Scientist: The target is ribosomal protein L30e, a component of the large ribosomal subunit, from a Candidatus Woesearchaeota archaeon. The binder is a 91-residue minibinder.

Target: MAKKKKAIEENVLKIKKALEEEKVILGTKQVLEGLREGKVKEVYVSTNCPQDVLKDIEQLASISAIGVINLTQANDELGVVCKKPFSISVMAIKNE

Starting binder: SSKKKYLRKLRRYVRRAKKLARAAKKFKNKDARIVVNNHVKRVFKAYRKVKSEKLSAKKNKKYARRGRRIVKRGEKVVRKAEAKEAAAANS

Structure prediction before any mutation:
Amino acid sequence: MAKKKKAIEENVLKIKKALEEEKVILGTKQVLEGLREGKVKEVYVSTNCPQDVLKDIEQLASISAIGVINLTQANDELGVVCKKPFSISVMAIKNE
Amino acid sequence: SSKKKYLRKLRRYVRRAKKLARAAKKFKNKDARIVVNNHVKRVFKAYRKVKSEKLSAKKNKKYARRGRRIVKRGEKVVRKAEAKEAAAANS
């Protein structure tokens, strides 16, 4: 559970801004590829991200020296944040 | 805001990136090698953009800053990988 209300709001605002700038990567496979390519600034995972997916993401993010943020939103809620008709368990913001 | 100034900075970042590529050849971890090599490619891309195109002073500065961030991240990846592989060799 997130510790600070201010930090939670900041993450959602970052995602919405990145979405406007078309600097988001959605989905597990695409995020893993982005991590390998060095194109990822930060990774976000839903509360109900499958454990095996989370392990894969965390392992590669650690190798890539990229932080993984656990959101307070479930995958259906994150889909809504990203304005998509599907659930999203893993997403990332691209670096410049 | 001289193009030459930013190109000189980017050449330094390319030189640092080449060191990272050499270090990565020694890594046993395949993903670490891939990640480092992709950072190196992006530093070279930033350099080529400034070298080969007529860009505004602001864009030249932006690419130089990008190259700096990318090479610094690559150096962090290399340091982590070297430390991990050194620890494994000592066990």

Where do they meet?

Colleague: The binder's second and third helices lie against two helical stretches of the target, around Arg36 and Ser64, and the adjoining loops. All structures and binding effects here are computed predictions, not experimental measurements. Each variant is compared with the working design, the best one so far.

Scientist: Binder Val35, on helix 2, packs against target Arg36 and Ser64. What does Val35→Arg do?

Colleague: It brings a large predicted loss, and no reliable bound arrangement emerges. A long, positive side chain probably fits poorly in valine's space, especially beside the target's own arginine.

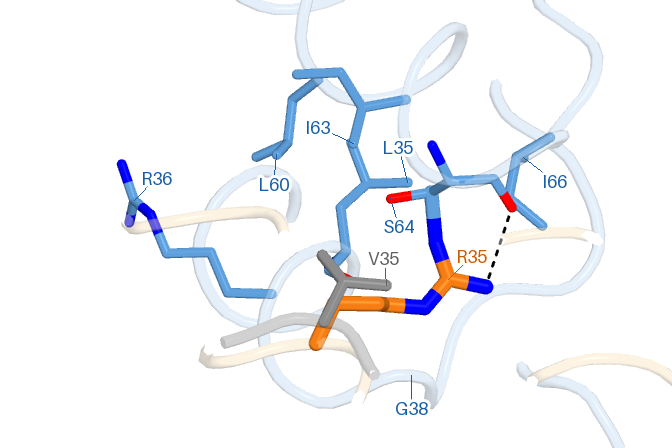
Val35→Arg near target Arg36 and Ser64, with the old side chain gray, the new one orange and target residues blue. Only one of the repeated predictions is pictured each time, with dashes for its possible hydrogen bonds; the discussion ignores those that don't recur across predictions.

Scientist: Binder Asn38 hydrogen-bonds to the backbone of target Arg36 and touches Arg36 and Glu37, while Val77 on helix 3 rests on target Ser64. What about Asn38→Gln with Val77→Leu?

Colleague: That variant is predicted to bind far more weakly, and its placement is uncertain. Both substitutions add a carbon, which could upset a close fit, but their effects can't be separated.

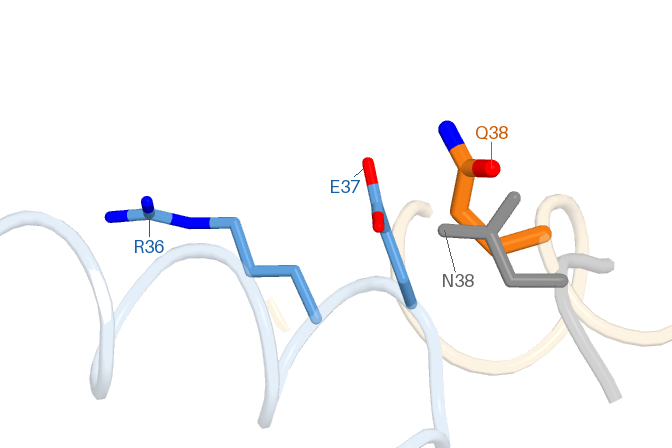
Asn38→Gln beside target Arg36 and Glu37.

Scientist: Arg69→Leu replaces a binder residue that forms a salt bridge with target Glu96. How does it fare?

Colleague: Predicted binding is about the same, so the working design stays. Leu69 makes no lasting target contact, while binder Lys80 gains a hydrogen bond to target Ser62. The bridge may be worth little, or the new bond may compensate.

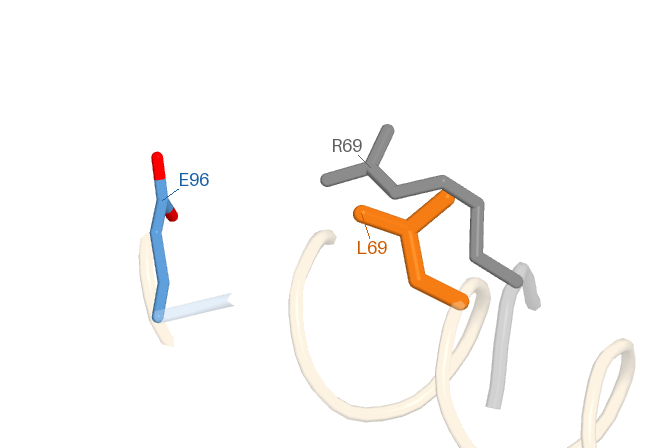
Arg69→Leu with target Glu96.

Scientist: And Val77→Trp alone, where the binder's valine sits on target Ser64?

Colleague: The predicted loss is large, with no dependable model of the complex. The bulky indole ring probably cannot fit where valine lies against the target.

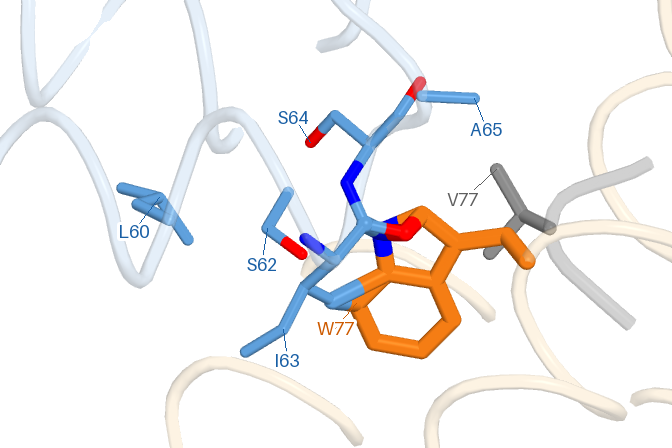
Val77→Trp near target Ile63, Ser64 and Ala65.

Scientist: Binder Ile34 packs against target Arg36. What happens with Ile34→Tyr?

Colleague: It makes a poorer predicted binder. Tyr34 still touches Arg36, so the contacts don't explain the difference. Isoleucine's shape may simply suit that spot better than a flat ring does.

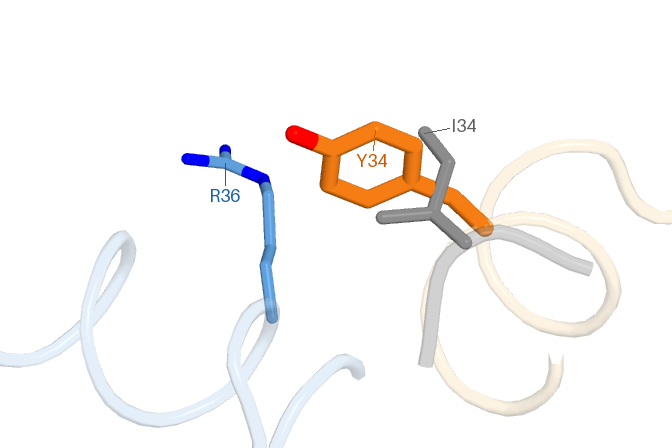
Ile34→Tyr with target Arg36.

Scientist: Suppose Asn38→His replaces the binder amide that bonds to the backbone of target Arg36.

Colleague: The variant is predicted to bind much more weakly and cannot be placed with confidence. Histidine can form hydrogen bonds, but its ring is bigger and holds its donors differently, so it probably misses asparagine's geometry.

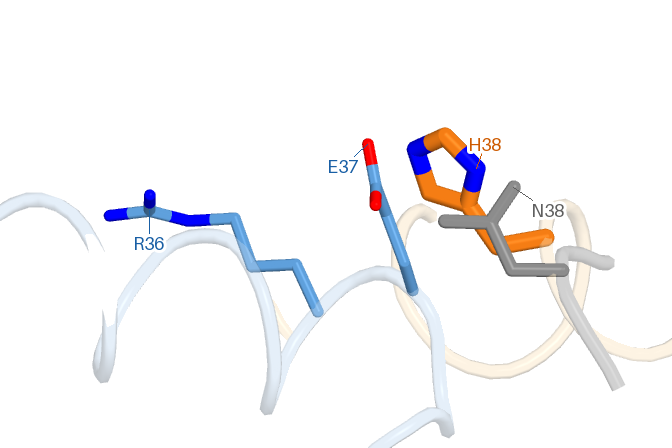
Asn38→His beside target Arg36 and Glu37.

Scientist: How about Val35→Ala with Arg69→Met? The binder's valine touches target Arg36 and Ser64, and its arginine pairs with target Glu96.

Colleague: Together they give a large predicted loss and no trustworthy binding position. Since leucine is tolerated at 69, suspicion falls on Ala35, which may leave a gap, though this pair cannot establish that.

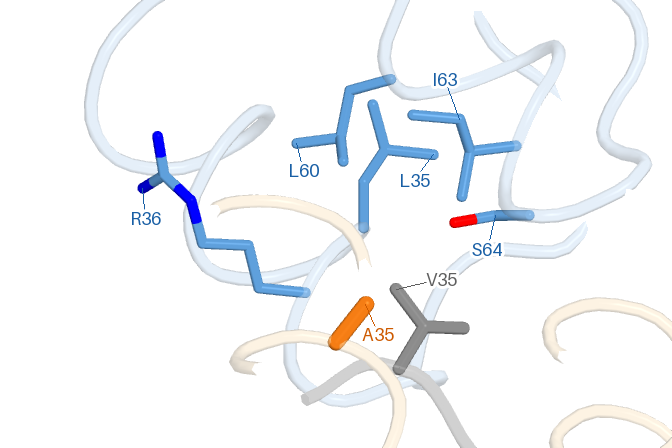
Val35→Ala near target Arg36, Leu60 and Ser64.

Scientist: Binder His39 lies against target Gly38, and binder Arg73 has no consistent target contact. What comes of His39→Asn with Arg73→Gln?

Colleague: A far poorer predicted binder, whose docking is unresolved. Asparagine may cover the glycine less well, or glutamine may disturb its surroundings. Either could be responsible.

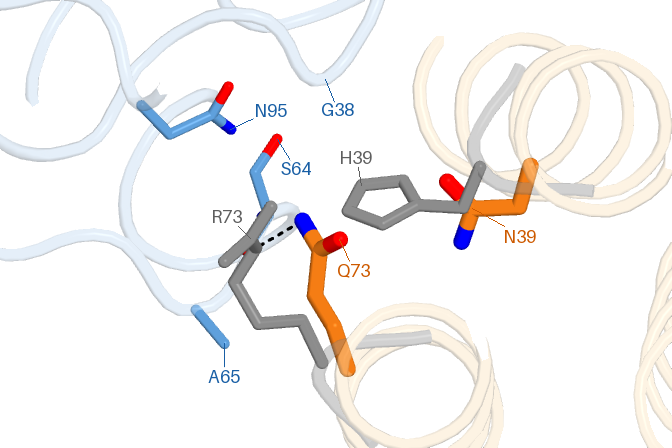
Arg73→Gln and His39→Asn with target Gly38, Ser64, Ala65 and Asn95.

Scientist: Binder Asp31 forms a salt bridge with target Arg36 and touches Leu60 and Ile63. Binder Lys76 packs on target Ala65. What about Asp31→Trp with Lys76→Tyr?

Colleague: There is a large predicted loss, and no convincing complex forms in the model. Removing the charge that complements Arg36 is a plausible cause, but so is crowding by either aromatic ring.

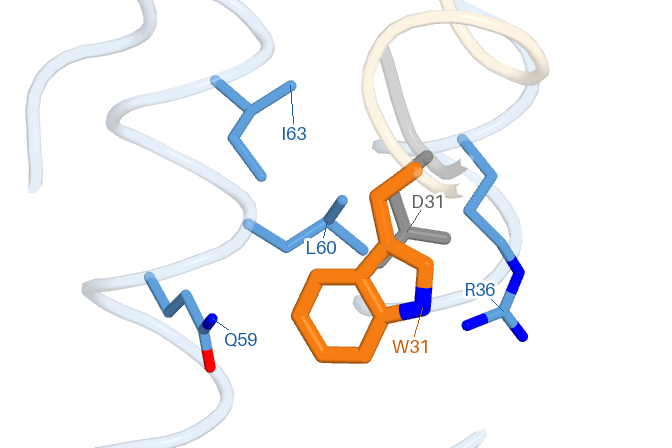
Asp31→Trp near target Arg36, Leu60 and Ile63.

Scientist: Val35→Leu with Val77→Ile changes both binder valines on target Ser64, the first of which also touches Arg36. What is the result?

Colleague: The pair is predicted to bind far more weakly, leaving the binder's position in doubt. Both side chains stay hydrophobic, which suggests that size and shape matter around Ser64, though neither substitution is isolated.

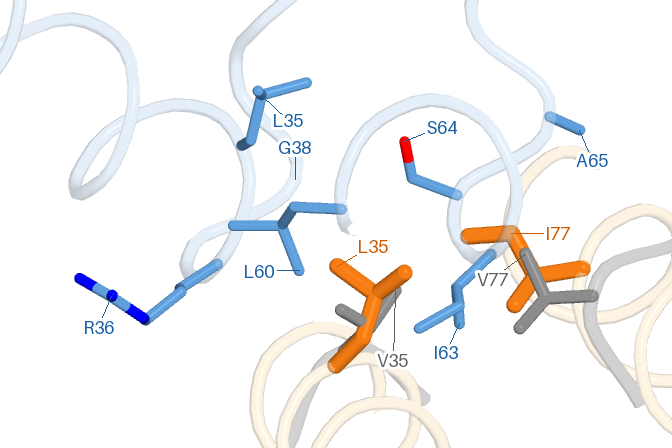
Val35→Leu and Val77→Ile around target Arg36, Ile63 and Ser64.

Scientist: Now take Asn38→Gln with Lys80→Met. The binder's asparagine bonds to the backbone of target Arg36 and touches Glu37, and its lysine only grazes target Ser62 and Ala65.

Colleague: That is a predicted loss. Met80 packs on Ala65, and Gln38 still touches Arg36 but lacks both the backbone bond and the Glu37 contact. Glutamine may be too long to make that bond, although methionine could also contribute to the loss.

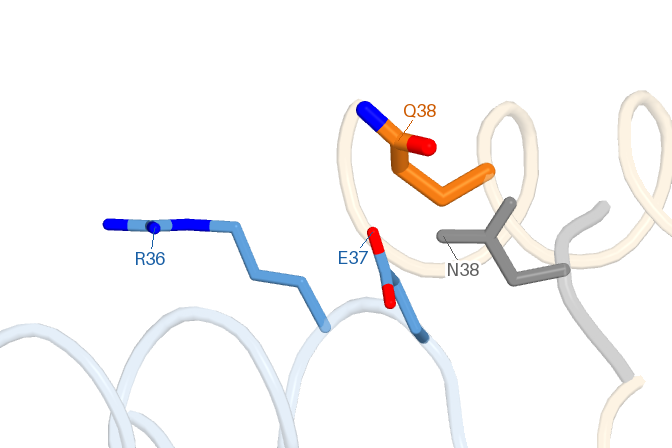
Asn38→Gln with target Arg36 and Glu37.

Scientist: What about His39→Leu with Val43→Ile? Binder His39 touches target Gly38, while Val43 makes no regular target contact.

Colleague: This variant is predicted to bind more tightly and becomes the working design. Leu39 still packs on Gly38, and Ile43 has no stable contact either. Leucine may cover the exposed glycine backbone better, or the pair may steady helix 2, but the contacts don't settle it.

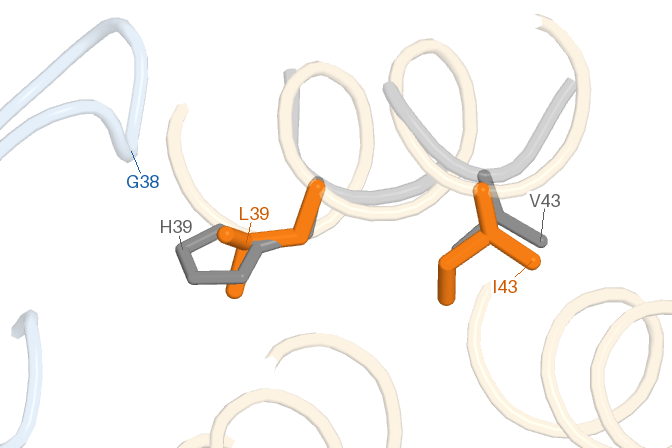
His39→Leu and Val43→Ile with target Gly38.

Scientist: In this working design, binder Arg73 packs against target Ile66. What does Arg73→His do?

Colleague: It produces a large predicted gain and is carried forward. His73 keeps the Ile66 contact and adds a hydrogen bond to the backbone of target Ser64, although binder Arg42 loses one to target Asn95. The compact ring probably combines packing and bonding at a distance that suits this backbone.

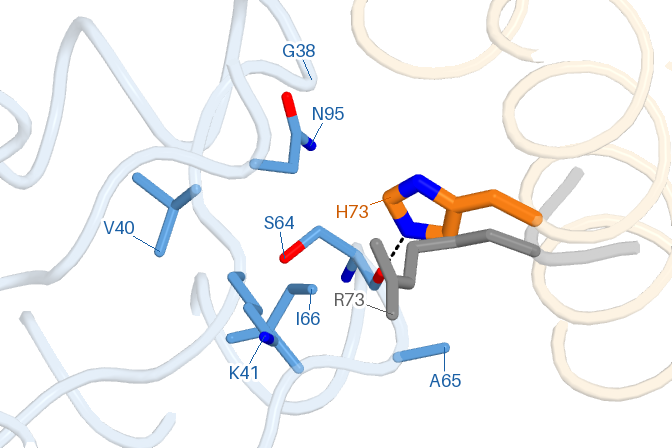
Arg73→His near target Ser64, Ala65 and Ile66.

Scientist: Binder Lys80 now hydrogen-bonds to the backbone and side chain of target Ser62, and Val35 still touches target Arg36 and Ser64. How does Val35→Glu with Lys80→Arg fare?

Colleague: It is a much poorer predicted binder, with no credible bound structure. Glutamate might seem a partner for Arg36, but burying its charge in valine's place is probably costly. Arginine may also fail to reproduce lysine's bonds, so the cause is ambiguous.

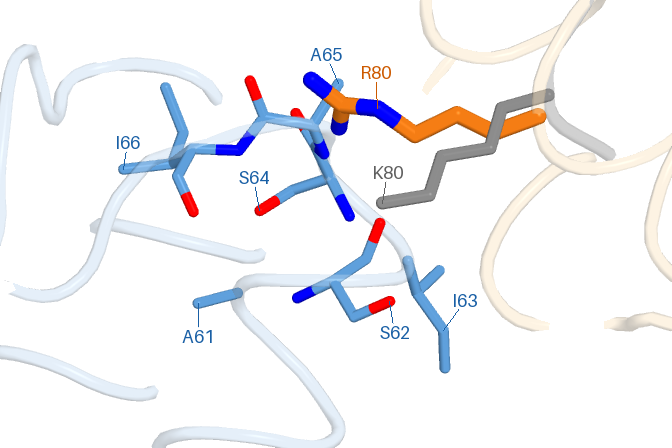
Lys80→Arg laid onto the earlier design's pose, near target Ser62 and Ala65.

Scientist: And Ile34→Asn with Val35→Leu? Both original binder residues pack on target Arg36, and the valine also on Ser64.

Colleague: The variant is predicted to bind more weakly. Asn34 has no sustained target contact, and Leu35 keeps only Ser64. Binder Asn38 also loses touch with target Glu37, and binder His73 with target Ile66. Reduced packing around Arg36 may shift the whole interface, with either substitution contributing.

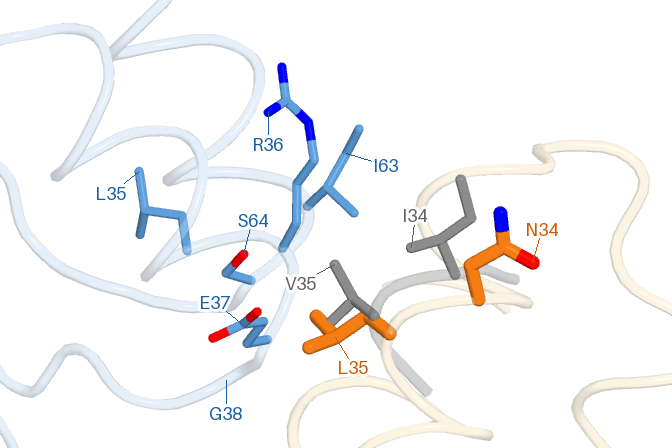
Val35→Leu and Ile34→Asn near target Arg36, Glu37 and Ser64.

Scientist: Binder Arg42 bonds to the backbone of target Gly38 and forms a salt bridge with Glu96. Binder Ala87 has no persistent target contact. What happens with Arg42→Asn and Ala87→Glu?

Colleague: The result is a better predicted binder, and both substitutions join the working design. Asn42 hydrogen-bonds to the backbone of target Glu37, while Glu87 makes no steady contact. A short amide may bond with less loss of flexibility than arginine. The pair also lowers the binder's high positive charge, which might help against a lysine-rich target, so neither gets sole credit.

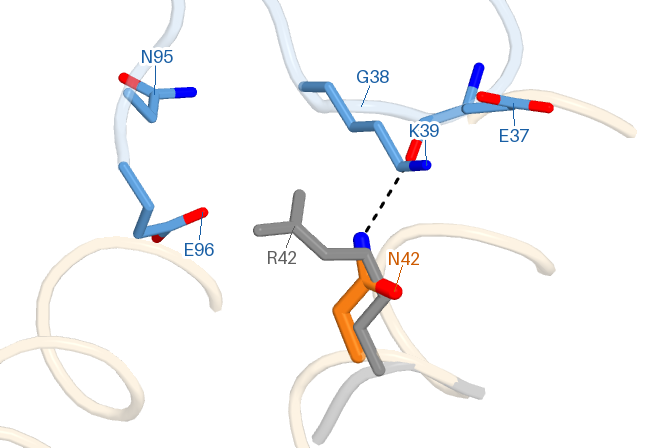
Arg42→Asn near target Glu37, Gly38 and Glu96.

Scientist: Binder Lys84, on helix 3, has no settled contact with the target. What about Lys84→Arg?

Colleague: Predicted binding is essentially unchanged, and the working design keeps lysine. Arg84 reaches target Ile63, but this contact, probably at the edge of the interface, seems to add little.

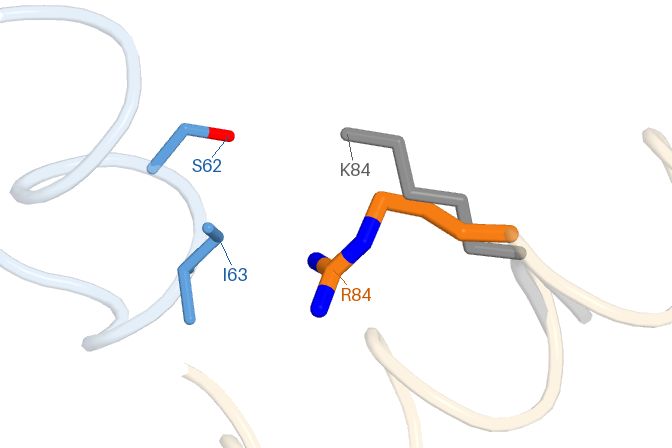
Lys84→Arg with target Ser62 and Ile63.

Scientist: Binder His73 bonds to the backbone of target Ser64 and packs on Ile66. What does His73→Lys do?

Colleague: It gives a predicted loss. Lys73 bonds to the backbone of target Ala65 instead and no longer packs on Ile66, while binder Asp31 loses contact with target Ile63. Like arginine, this flexible chain apparently cannot match the ring's combination of bonding and packing.

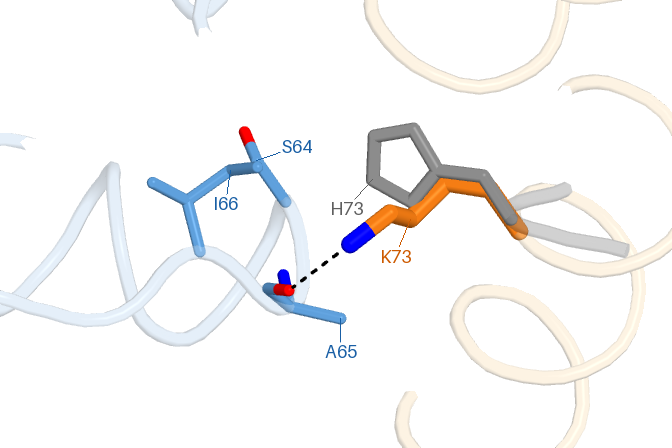
His73→Lys near target Ser64, Ala65 and Ile66.

Scientist: Which design is best overall?

Colleague: The one carrying His39→Leu, Arg42→Asn, Val43→Ile, Arg73→His and Ala87→Glu. It is predicted to bind far more tightly than the starting design, and its interface is modelled with confidence.

Final binder: SSKKKYLRKLRRYVRRAKKLARAAKKFKNKDARIVVNNLVKNIFKAYRKVKSEKLSAKKNKKYARRGRRIVKHGEKVVRKAEAKEAEAANS

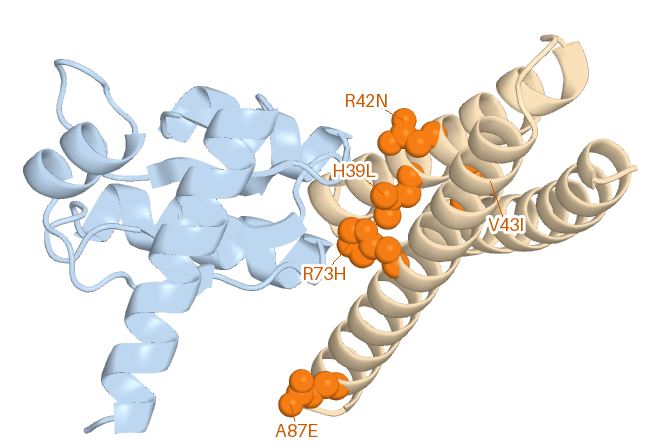
The final complex, with the target pale blue, the binder pale orange and side chains that differ from the start as orange spheres.

Scientist: So what does this target want from a binder?

Colleague: The predictions favor compact side chains that pack closely and hydrogen-bond to the target's backbone. On binder helix 2, Asp31 supplies a negative charge for target Arg36, Ile34 and Val35 pack against that arginine, and Asn38 bonds to its backbone. Leu39 covers target Gly38 and Asn42 bonds to the backbone of target Glu37, though the evidence for these two and for Asp31 comes from paired substitutions.

On helix 3, the clearest preference is histidine at 73, bonding to the backbone of target Ser64 and packing on Ile66. Binder Val77 provides a small hydrophobic contact with Ser64, Lys76 rests on target Ala65, and Lys80 bonds to target Ser62. Binder Arg66 and Arg69 pair with target Glu96, although the bridge from 69 appears dispensable in the starting design.

The predictions argue against charge or a change of size at binder position 35, extra bulk at 77, larger replacements for Asn38, tyrosine at 34 and long, flexible chains at 73. An added contact, like that of Arg84, need not improve predicted binding, and the fit around target Arg36 and Ser64 appears to matter more.